A flexible stretch of protein offers a partner backbone hydrogen bonds but little fixed shape, while an exposed strand offers a firm edge bordered by both oily and charged side chains. The site on the purine-binding chemotaxis protein CheW from Acidobacteriota combines an extended N-terminal segment with such strands, and an 89-residue minibinder must accommodate both.

Target sequence: MAIKNNNQAKQVADTSRKHLIFSLGDEEFGIQVLNIKEIIQMQEITAVPKTAVYVKGVINLRGQVIPVLDLSARFNLPQRQYTPHTCIVVVRLATSMGERLIGAVADGVSEVLSISEEDIEPSPDFGNGASVPYLLGMAKVRGKVKLLLDTDKVFYIEASQEIN

Starting binder: GVEVNYNPETGEVTFTVYEDEDGDGEIFDVIVFVDTKDGPWEMNSKLTLREAEELAEKLSELYLDKIDNFYIYVKRENGIVRMYSPPDN

Predicted starting complex, target first:
């Protein structure tokens, strides 16, 4: 048996600053990695009747039924065709009924960035805050703005729209 | 196959990848992040999806016993195509 790979670990800074950067169309968004359970390949989503337009449907993740959101619809952004880069980001949320998993379709996931609080700028009163109500702030990285989201608010499903 | 080792003196987690019967799967850049009581560690490797999944399974066996958290990001060129984390509590 040949050793293919032997890795050296590097001790690093606090994980709470890491944000996953994903795209919806031309816009880039960030959510804290600590809230992310899993990123999986796009798969067929079973639509559920009488749910809000921002609820895409459900998937079966290893026996667990997970609601999946359409964040483009939630943010009033144009729909895009799926590509090989399209994926589902599954997050953990605390709800009144305990911890739940909820997915969202992303057009792609580009990177994980460490973003310090001092690098997060508040949204202008008349700018991104008005069009993205769940915005915590903004970070500019390599000339591009990343819109940092409040995961609990973005992935919240109103009680009348809950599937279970 | 993948073997994972935990050093209780330093909190360091390392892993060794052995070639097994199938060495022709696509290779991805993989970033492994492990949070221990002695602090977080980061490792970079080149793995197939099968190897990344096996690593996630092995780290899950250490979860809440030896390590507090882990994340595995599987990358292709300019994007993340898979991510794994510990099982739910």
């Amino acid at each position: 048996m040949a050793i293919k790979n032997n890795n050296q670990a590097k001790q690093v800074a606090d994980t709470s600053r890491k944000h996953l950067i994903f795209s919806l169309g031309d816009e880039e968004f960030g959510i804290q990695v600590l809230n992310i359970k899993e990123i999986i390949q796009m798969q067929e989503i079973t639509a559920v009747p009488k749910t809000a337009v921002y609820v895409k449907g459900v998937i079966n993740l290893r026996g667990q039924v997970i609601p999946v959101l359409d964040l483009s619809a939630r943010f009033n952004l144009p729909q895009r065709q799926y590509t090989p880069h399209t994926c589902i980001v599954v997050v953990r949320l605390a709800t009144s009924m305990g911890e739940r998993l909820i997915g969202a379709v992303a057009d792609g996931v580009s990177e994980v960035l460490s973003i310090s609080e001092e690098d997060i700028e508040p949204s202008p009163d008349f700018g991104n805050g008005a069009s993205v109500p769940y915005l915590l702030g903004m970070a500019k990285v390599r000339g591009k703005v990343k819109l940092l989201l409040d995961t609990d608010k973005v992935f919240y499903i109103e009680a009348s729209q809950e599937i279970n | 196959g993948v073997e994972v080792n935990y050093n209780p003196e330093t909190g360091e987690v390392t892993f060794t990848v052995y070639e097994d019967e199938d060495g022709d799967g696509e290779i991805f850049d993989v970033i492994v992040f492990v949070d221990t009581k002695d602090g977080p560690w980061e490792m970079n490797s080149k793995l197939t999806l099968r190897e990344a999944e096996e690593l996630a399974e092995k780290l899950s066996e250490l979860y809440l016993d030896k390590i507090d958290n882990f994340y595995i990001y599987v990358k292709r060129e300019n994007g993340i195509v898979r991510m794994y984390s510990p099982p739910d509590n």

All structures and binding outcomes here are computed rather than measured. Each variant changes the template, meaning the best design so far, and is compared with it. Target residues are marked as CheW's; all others belong to the binder.

## Variant 1: Glu42Tyr

The Glu42Tyr variant is predicted to bind far less tightly than the starting template. Glu42, in strand 4, pairs its backbone with CheW Lys10 and rests against CheW Val12. With tyrosine, the binder cannot be placed reliably, so added bulk and lost charge both remain possible causes. Glutamate stays.

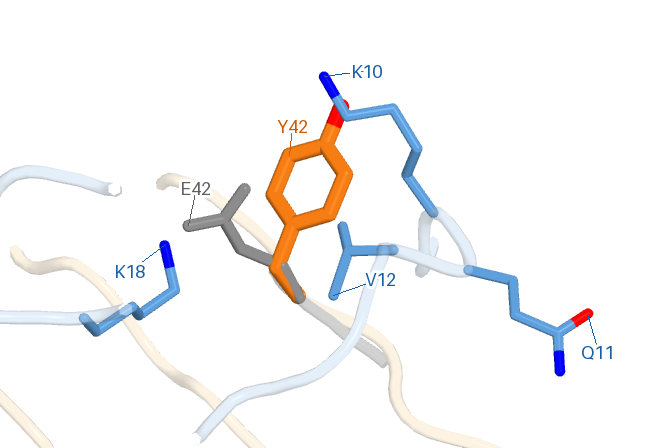
Glu42Tyr laid onto the earlier pose, with the old side chain gray, the new one orange, and CheW Lys10, Gln11, Val12 and Lys18 blue. Throughout, dashed lines are the polar contacts of just the one model drawn; the text counts only contacts that most of the models share.

## Variant 2: Met43His

With Met43His in place, the binder is expected to outbind the template. Methionine in strand 4 lies against CheW Ala9, whereas histidine hydrogen-bonds to CheW Asn5, suggesting that a polar ring suits this amide-rich segment. Ser85 gains a backbone pairing with CheW Lys37, while Asp38 and Ser45 lose hydrogen bonds to CheW Gln11 and Asn7, respectively. His43 is carried forward.

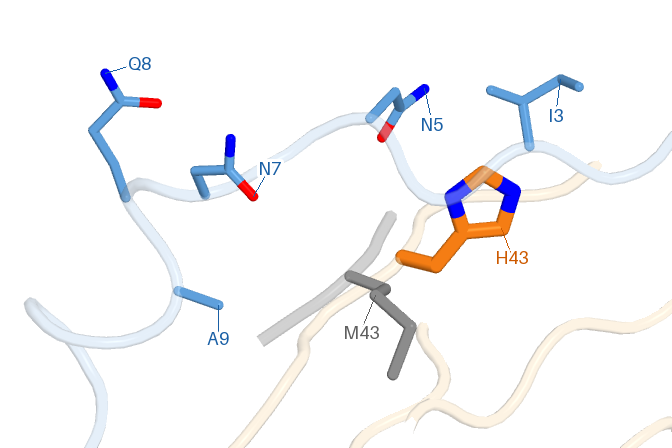
Met43His beside CheW Ile3, Asn5, Asn7, Gln8 and Ala9.

## Variant 3: Ile31Glu

Ile31Glu has essentially no effect on predicted binding. Neither residue at this strand 3 position makes a steady contact with CheW, which probably explains why a new charge is tolerated. The backbone pairing of Ser85 with CheW Lys37 disappears at no evident cost. The template keeps isoleucine.

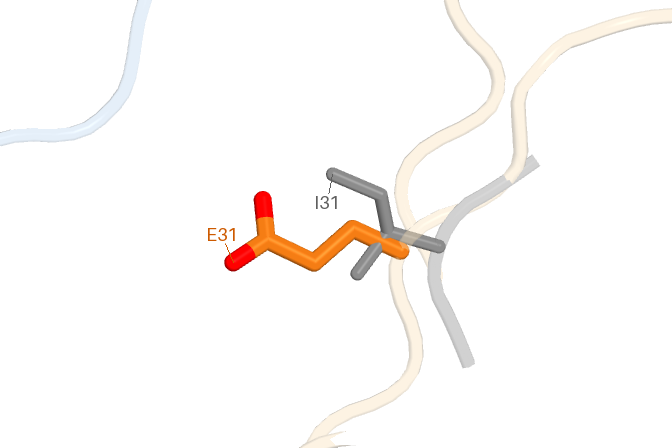
Ile31Glu, with no CheW residue near enough to be drawn.

## Variant 4: Ser85Gln

The Ser85Gln variant binds far worse in the prediction and is set aside. From the loop after strand 6, Ser85 hydrogen-bonds to the backbone of CheW Lys37 and to CheW Arg92. Glutamine yields no dependable bound structure. It too can form hydrogen bonds, so its greater length may be the difficulty.

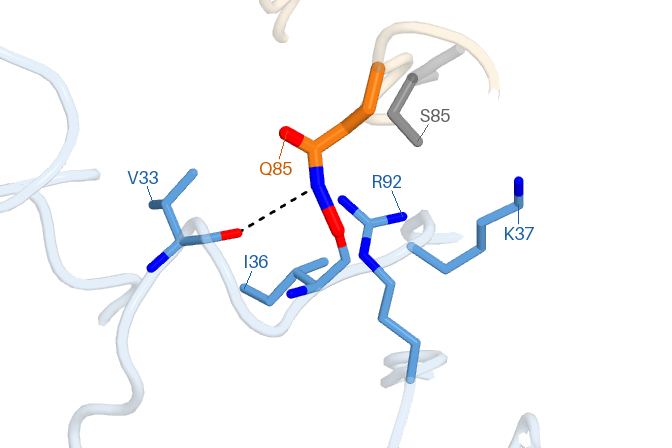
Ser85Gln with CheW Val33, Ile36, Lys37 and Arg92.

## Variant 5: Phe15Val and Met83Val

For Phe15Val with Met83Val, the computed verdict is strongly detrimental. Phe15 in strand 2 only grazes CheW Ala2, while Met83 in strand 6 lies against CheW Ile36 and Ile39 and pairs with the latter's backbone. The variant's placement is uncertain. Lost hydrophobic reach at position 83 is plausible, but the two effects cannot be separated, and neither change is kept.

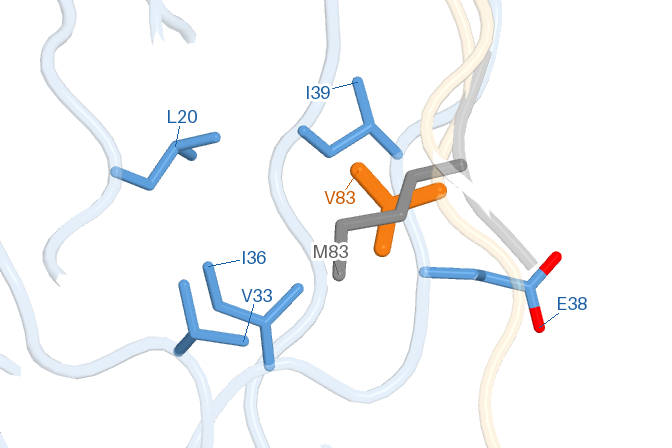
Met83Val among CheW Leu20, Val33, Ile36, Glu38 and Ile39.

## Variant 6: Glu42Ser

Glu42Ser greatly reduces modelled engagement relative to the template. In this template Glu42 forms a salt bridge with CheW Lys18, which a short, neutral serine cannot supply, and no convincing complex emerges. Since both a large and a small neutral replacement fare badly, charge may matter more than size. Glutamate is retained.

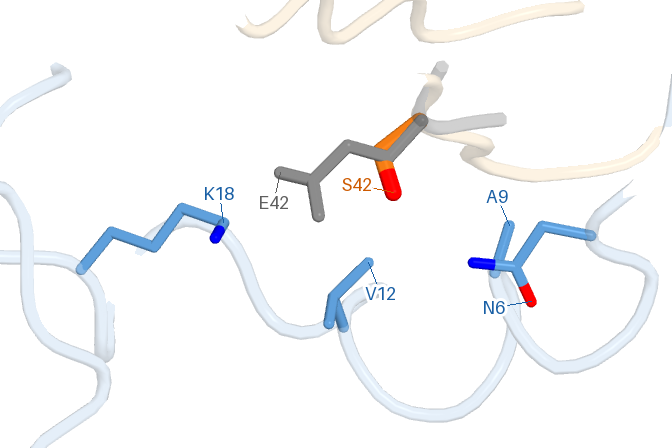
Glu42Ser laid onto the earlier pose, with CheW Asn6, Ala9, Val12 and Lys18.

## Variant 7: His43Ile

The His43Ile variant is predicted to bind less tightly than the template. It exchanges the hydrogen bond to CheW Asn5 for packing against CheW Asn7 and Ala9. New backbone hydrogen bonds from Val17 and Asp38 apparently do not compensate. Histidine stays, having outranked two nonpolar residues, which suggests a preference for polarity here.

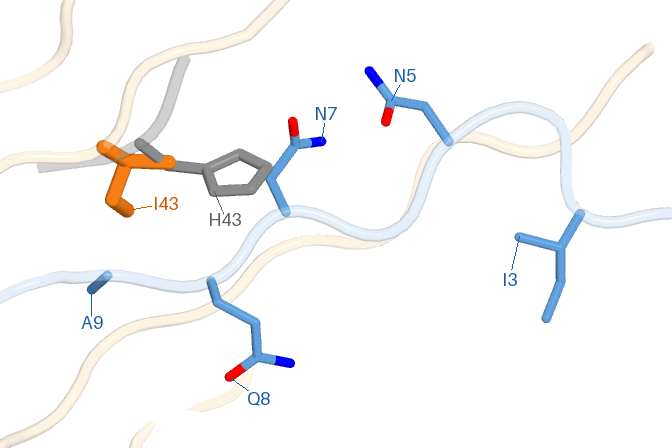
His43Ile beside CheW Ile3, Asn5, Asn7, Gln8 and Ala9.

## Variant 8: Tyr84Ala and Ser85Glu

With Tyr84Ala and Ser85Glu in place, the binder is expected to fall far short of the template. Tyr84 in strand 6 merely brushes CheW Lys37, whereas Ser85 hydrogen-bonds there. Glutamate might seem a match for CheW Lys37 and Arg92, yet no reliable arrangement results. Either change could be responsible, and both are dropped.

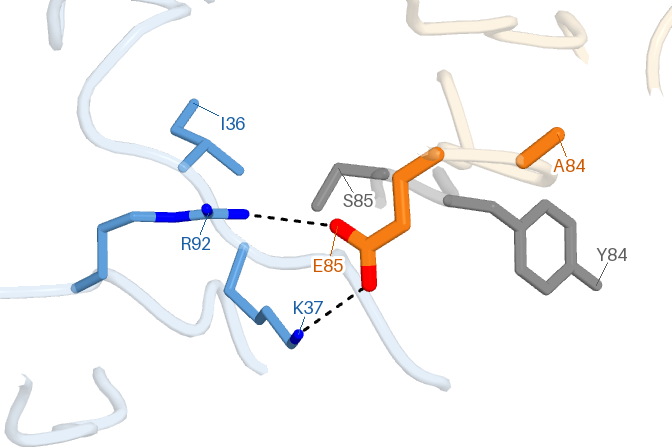
Ser85Glu and Tyr84Ala near CheW Ile36, Lys37 and Arg92.

## Variant 9: Ser85Leu

Ser85Leu is strongly unfavorable for predicted binding. Leucine removes the hydroxyl from a polar junction with CheW Lys37 and Arg92, and the bound structure becomes uncertain. Every replacement tried here is larger than serine, consistent with little room beside the target's backbone. Serine remains.

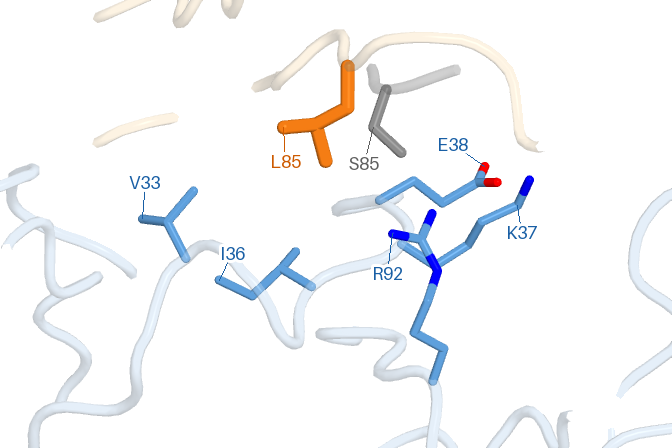
Ser85Leu with CheW Val33, Ile36, Lys37, Glu38 and Arg92.

## Variant 10: Arg82Phe

The Arg82Phe variant binds much worse as modelled. Arg82 in strand 6 both leans on CheW Gln41 and hydrogen-bonds to it. Phenylalanine gives no trustworthy placement, perhaps because its rigid, uncharged ring offers the glutamine amide no donor. The template keeps arginine.

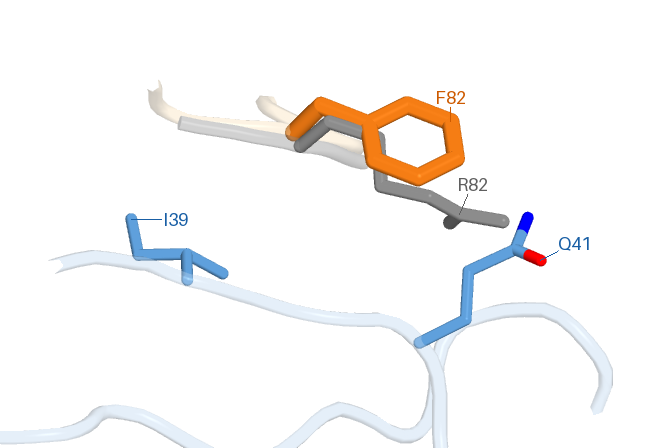
Arg82Phe beside CheW Ile39 and Gln41.

## Variant 11: Met83Leu

The computed verdict on Met83Leu is detrimental. Leucine still touches CheW Ile36 and Ile39, but the backbone pairing with the latter is lost, although Asp38 and Asn44 gain hydrogen bonds elsewhere. Unbranched methionine may fit this hydrophobic patch while letting the strands meet, a reading compatible with the earlier valine variant. Methionine stays.

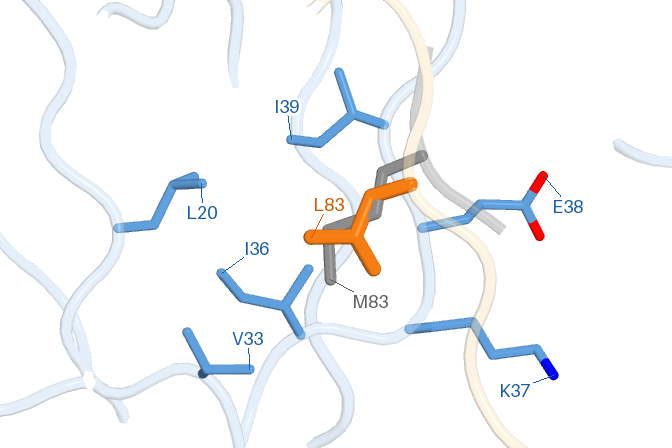
Met83Leu among CheW Leu20, Val33, Ile36, Lys37, Glu38 and Ile39.

## Variant 12: Tyr71Ile

Predicted engagement falls sharply with Tyr71Ile. Tyrosine in strand 5 spans CheW Thr15 and Val33, while isoleucine reaches only the valine; Ser85 also loses its backbone pairing. The long aromatic side chain probably helps by bridging two parts of the site, and it is retained.

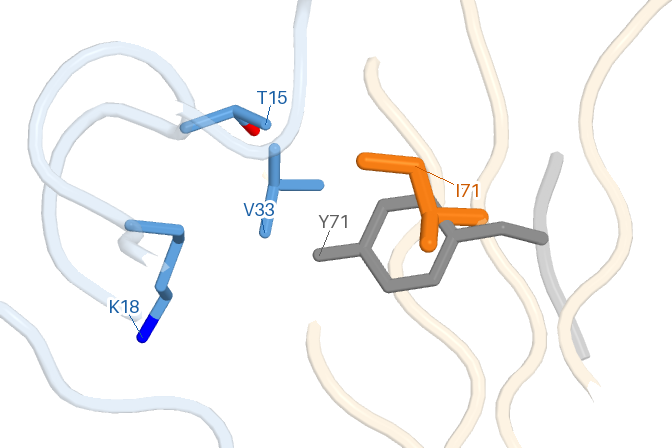
Tyr71Ile with CheW Thr15, Lys18 and Val33.

## Variant 13: Phe33Ile

The Phe33Ile variant is predicted to bind less tightly than the template and is not adopted. Phenylalanine in strand 3 skims CheW Val12 and Thr15, whereas isoleucine settles against CheW Lys18. Asp38 gains a backbone hydrogen bond and Ser85 loses one, but that same loss is harmless in Ile31Glu. The contacts do not clearly explain this result.

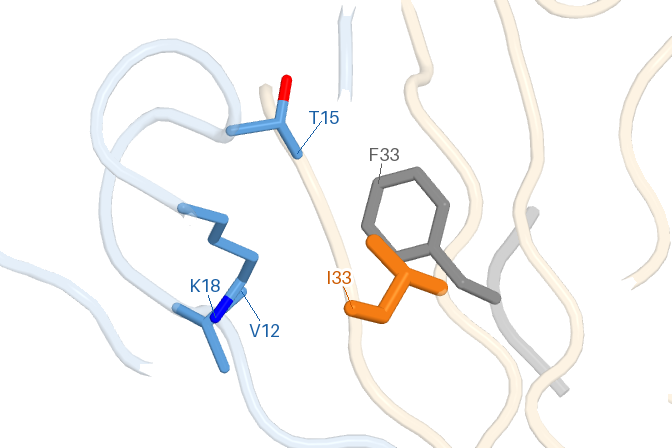
Phe33Ile near CheW Val12, Thr15 and Lys18.

## Variant 14: Phe33His and Pro87Gln

With Phe33His and Pro87Gln in place, the binder is expected to outbind the template. Where phenylalanine makes only glancing contact, His33 lies against CheW Asp14 and hydrogen-bonds to CheW Thr15 and Lys18. Asp35 also gains a bond to that threonine. Loop position 87 hardly meets CheW Lys37 before or after. The new polar contacts offer a plausible explanation, but neither change is tested alone, and both enter the template.

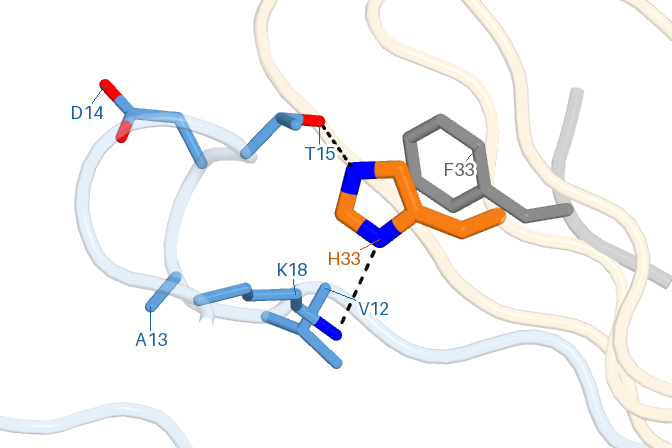
Phe33His with CheW Val12, Ala13, Asp14, Thr15 and Lys18.

## Variant 15: Val81Pro

Val81Pro is unfavorable for modelled binding. Valine in strand 6 lightly touches CheW Ile39 and Ile40, while proline meets CheW Val109. Some contacts form elsewhere, but His33 loses those with CheW Asp14 and Thr15, and Pro40 parts from the same aspartate. Proline restricts the backbone and lacks an amide hydrogen, so it may distort the strand and shift the binder. Valine stays.

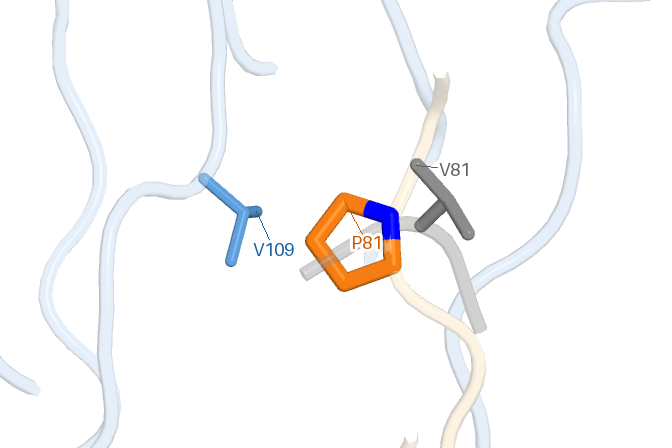
Val81Pro beside CheW Val109.

## Variant 16: Pro40Ser

The Pro40Ser variant binds better in the prediction and becomes the template. Serine in strand 4 preserves the backbone pairing with CheW Val12 and contact with CheW Asp14, but gives up CheW Ala13. Asp35 now also meets CheW Asp14, while Glu42 loses its salt bridge, so that bridge alone is unlikely to explain glutamate's value. A less constrained strand may fit better, though the contacts leave the cause open.

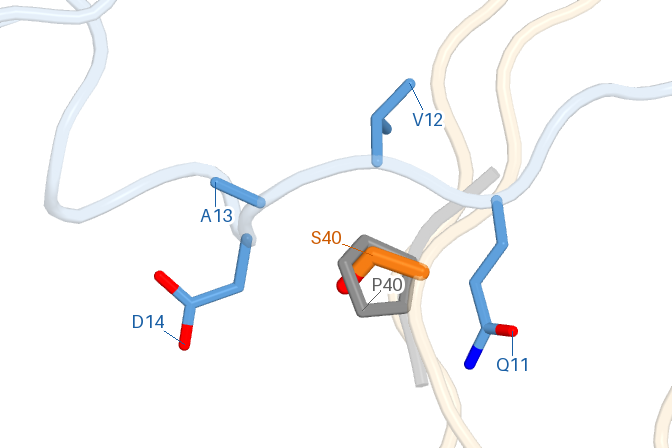
Pro40Ser with CheW Gln11, Val12, Ala13 and Asp14.

## The resulting design

The best design carries Phe33His, Pro40Ser, Met43His and Pro87Gln. Its interface is modelled with confidence, and its predicted binding is far better than that of the start.

Final binder: GVEVNYNPETGEVTFTVYEDEDGDGEIFDVIVHVDTKDGSWEHNSKLTLREAEELAEKLSELYLDKIDNFYIYVKRENGIVRMYSPQDN

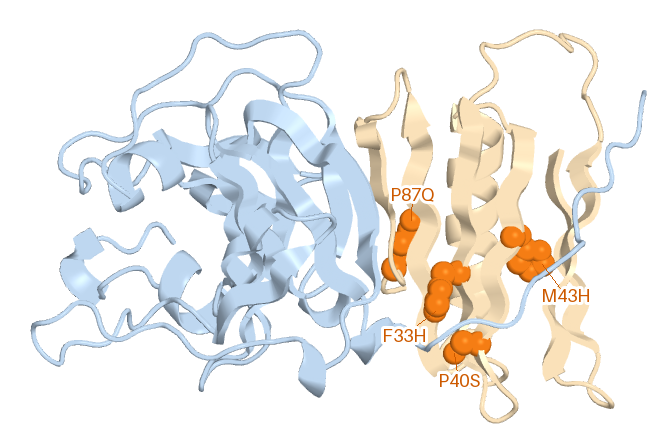
The whole final complex, with CheW pale blue, the binder pale orange, and side chains that differ from the start as orange spheres.

## What CheW asks of a binder

The predictions favor backbone pairing on two fronts. Ser40 and Glu42 pair with CheW Val12 and Lys10 in the N-terminal segment, while Ile80, Met83 and Ser85 pair with CheW Val109, Ile39 and Lys37 on the folded body.

Along the N-terminal segment, the favored side chains are polar: serine at 40, glutamate at 42, histidine at 43 and, tested only alongside Gln87, histidine at 33. His33 and Asp35 both hydrogen-bond to CheW Thr15. Individual bonds are less certain than these preferences, since in the final complex His43 rests on CheW Ala9 without its earlier hydrogen bond.

Against the folded body, the predictions favor a long aromatic residue at 71, a hydrogen-bonding arginine at 82, a flexible hydrophobic methionine at 83 and a small hydroxyl-bearing serine at 85. They argue against neutral replacements at 42, isoleucine at 33, 43 or 71, proline at 81, a nonpolar ring at 82, branching at 83 and extra bulk at 85.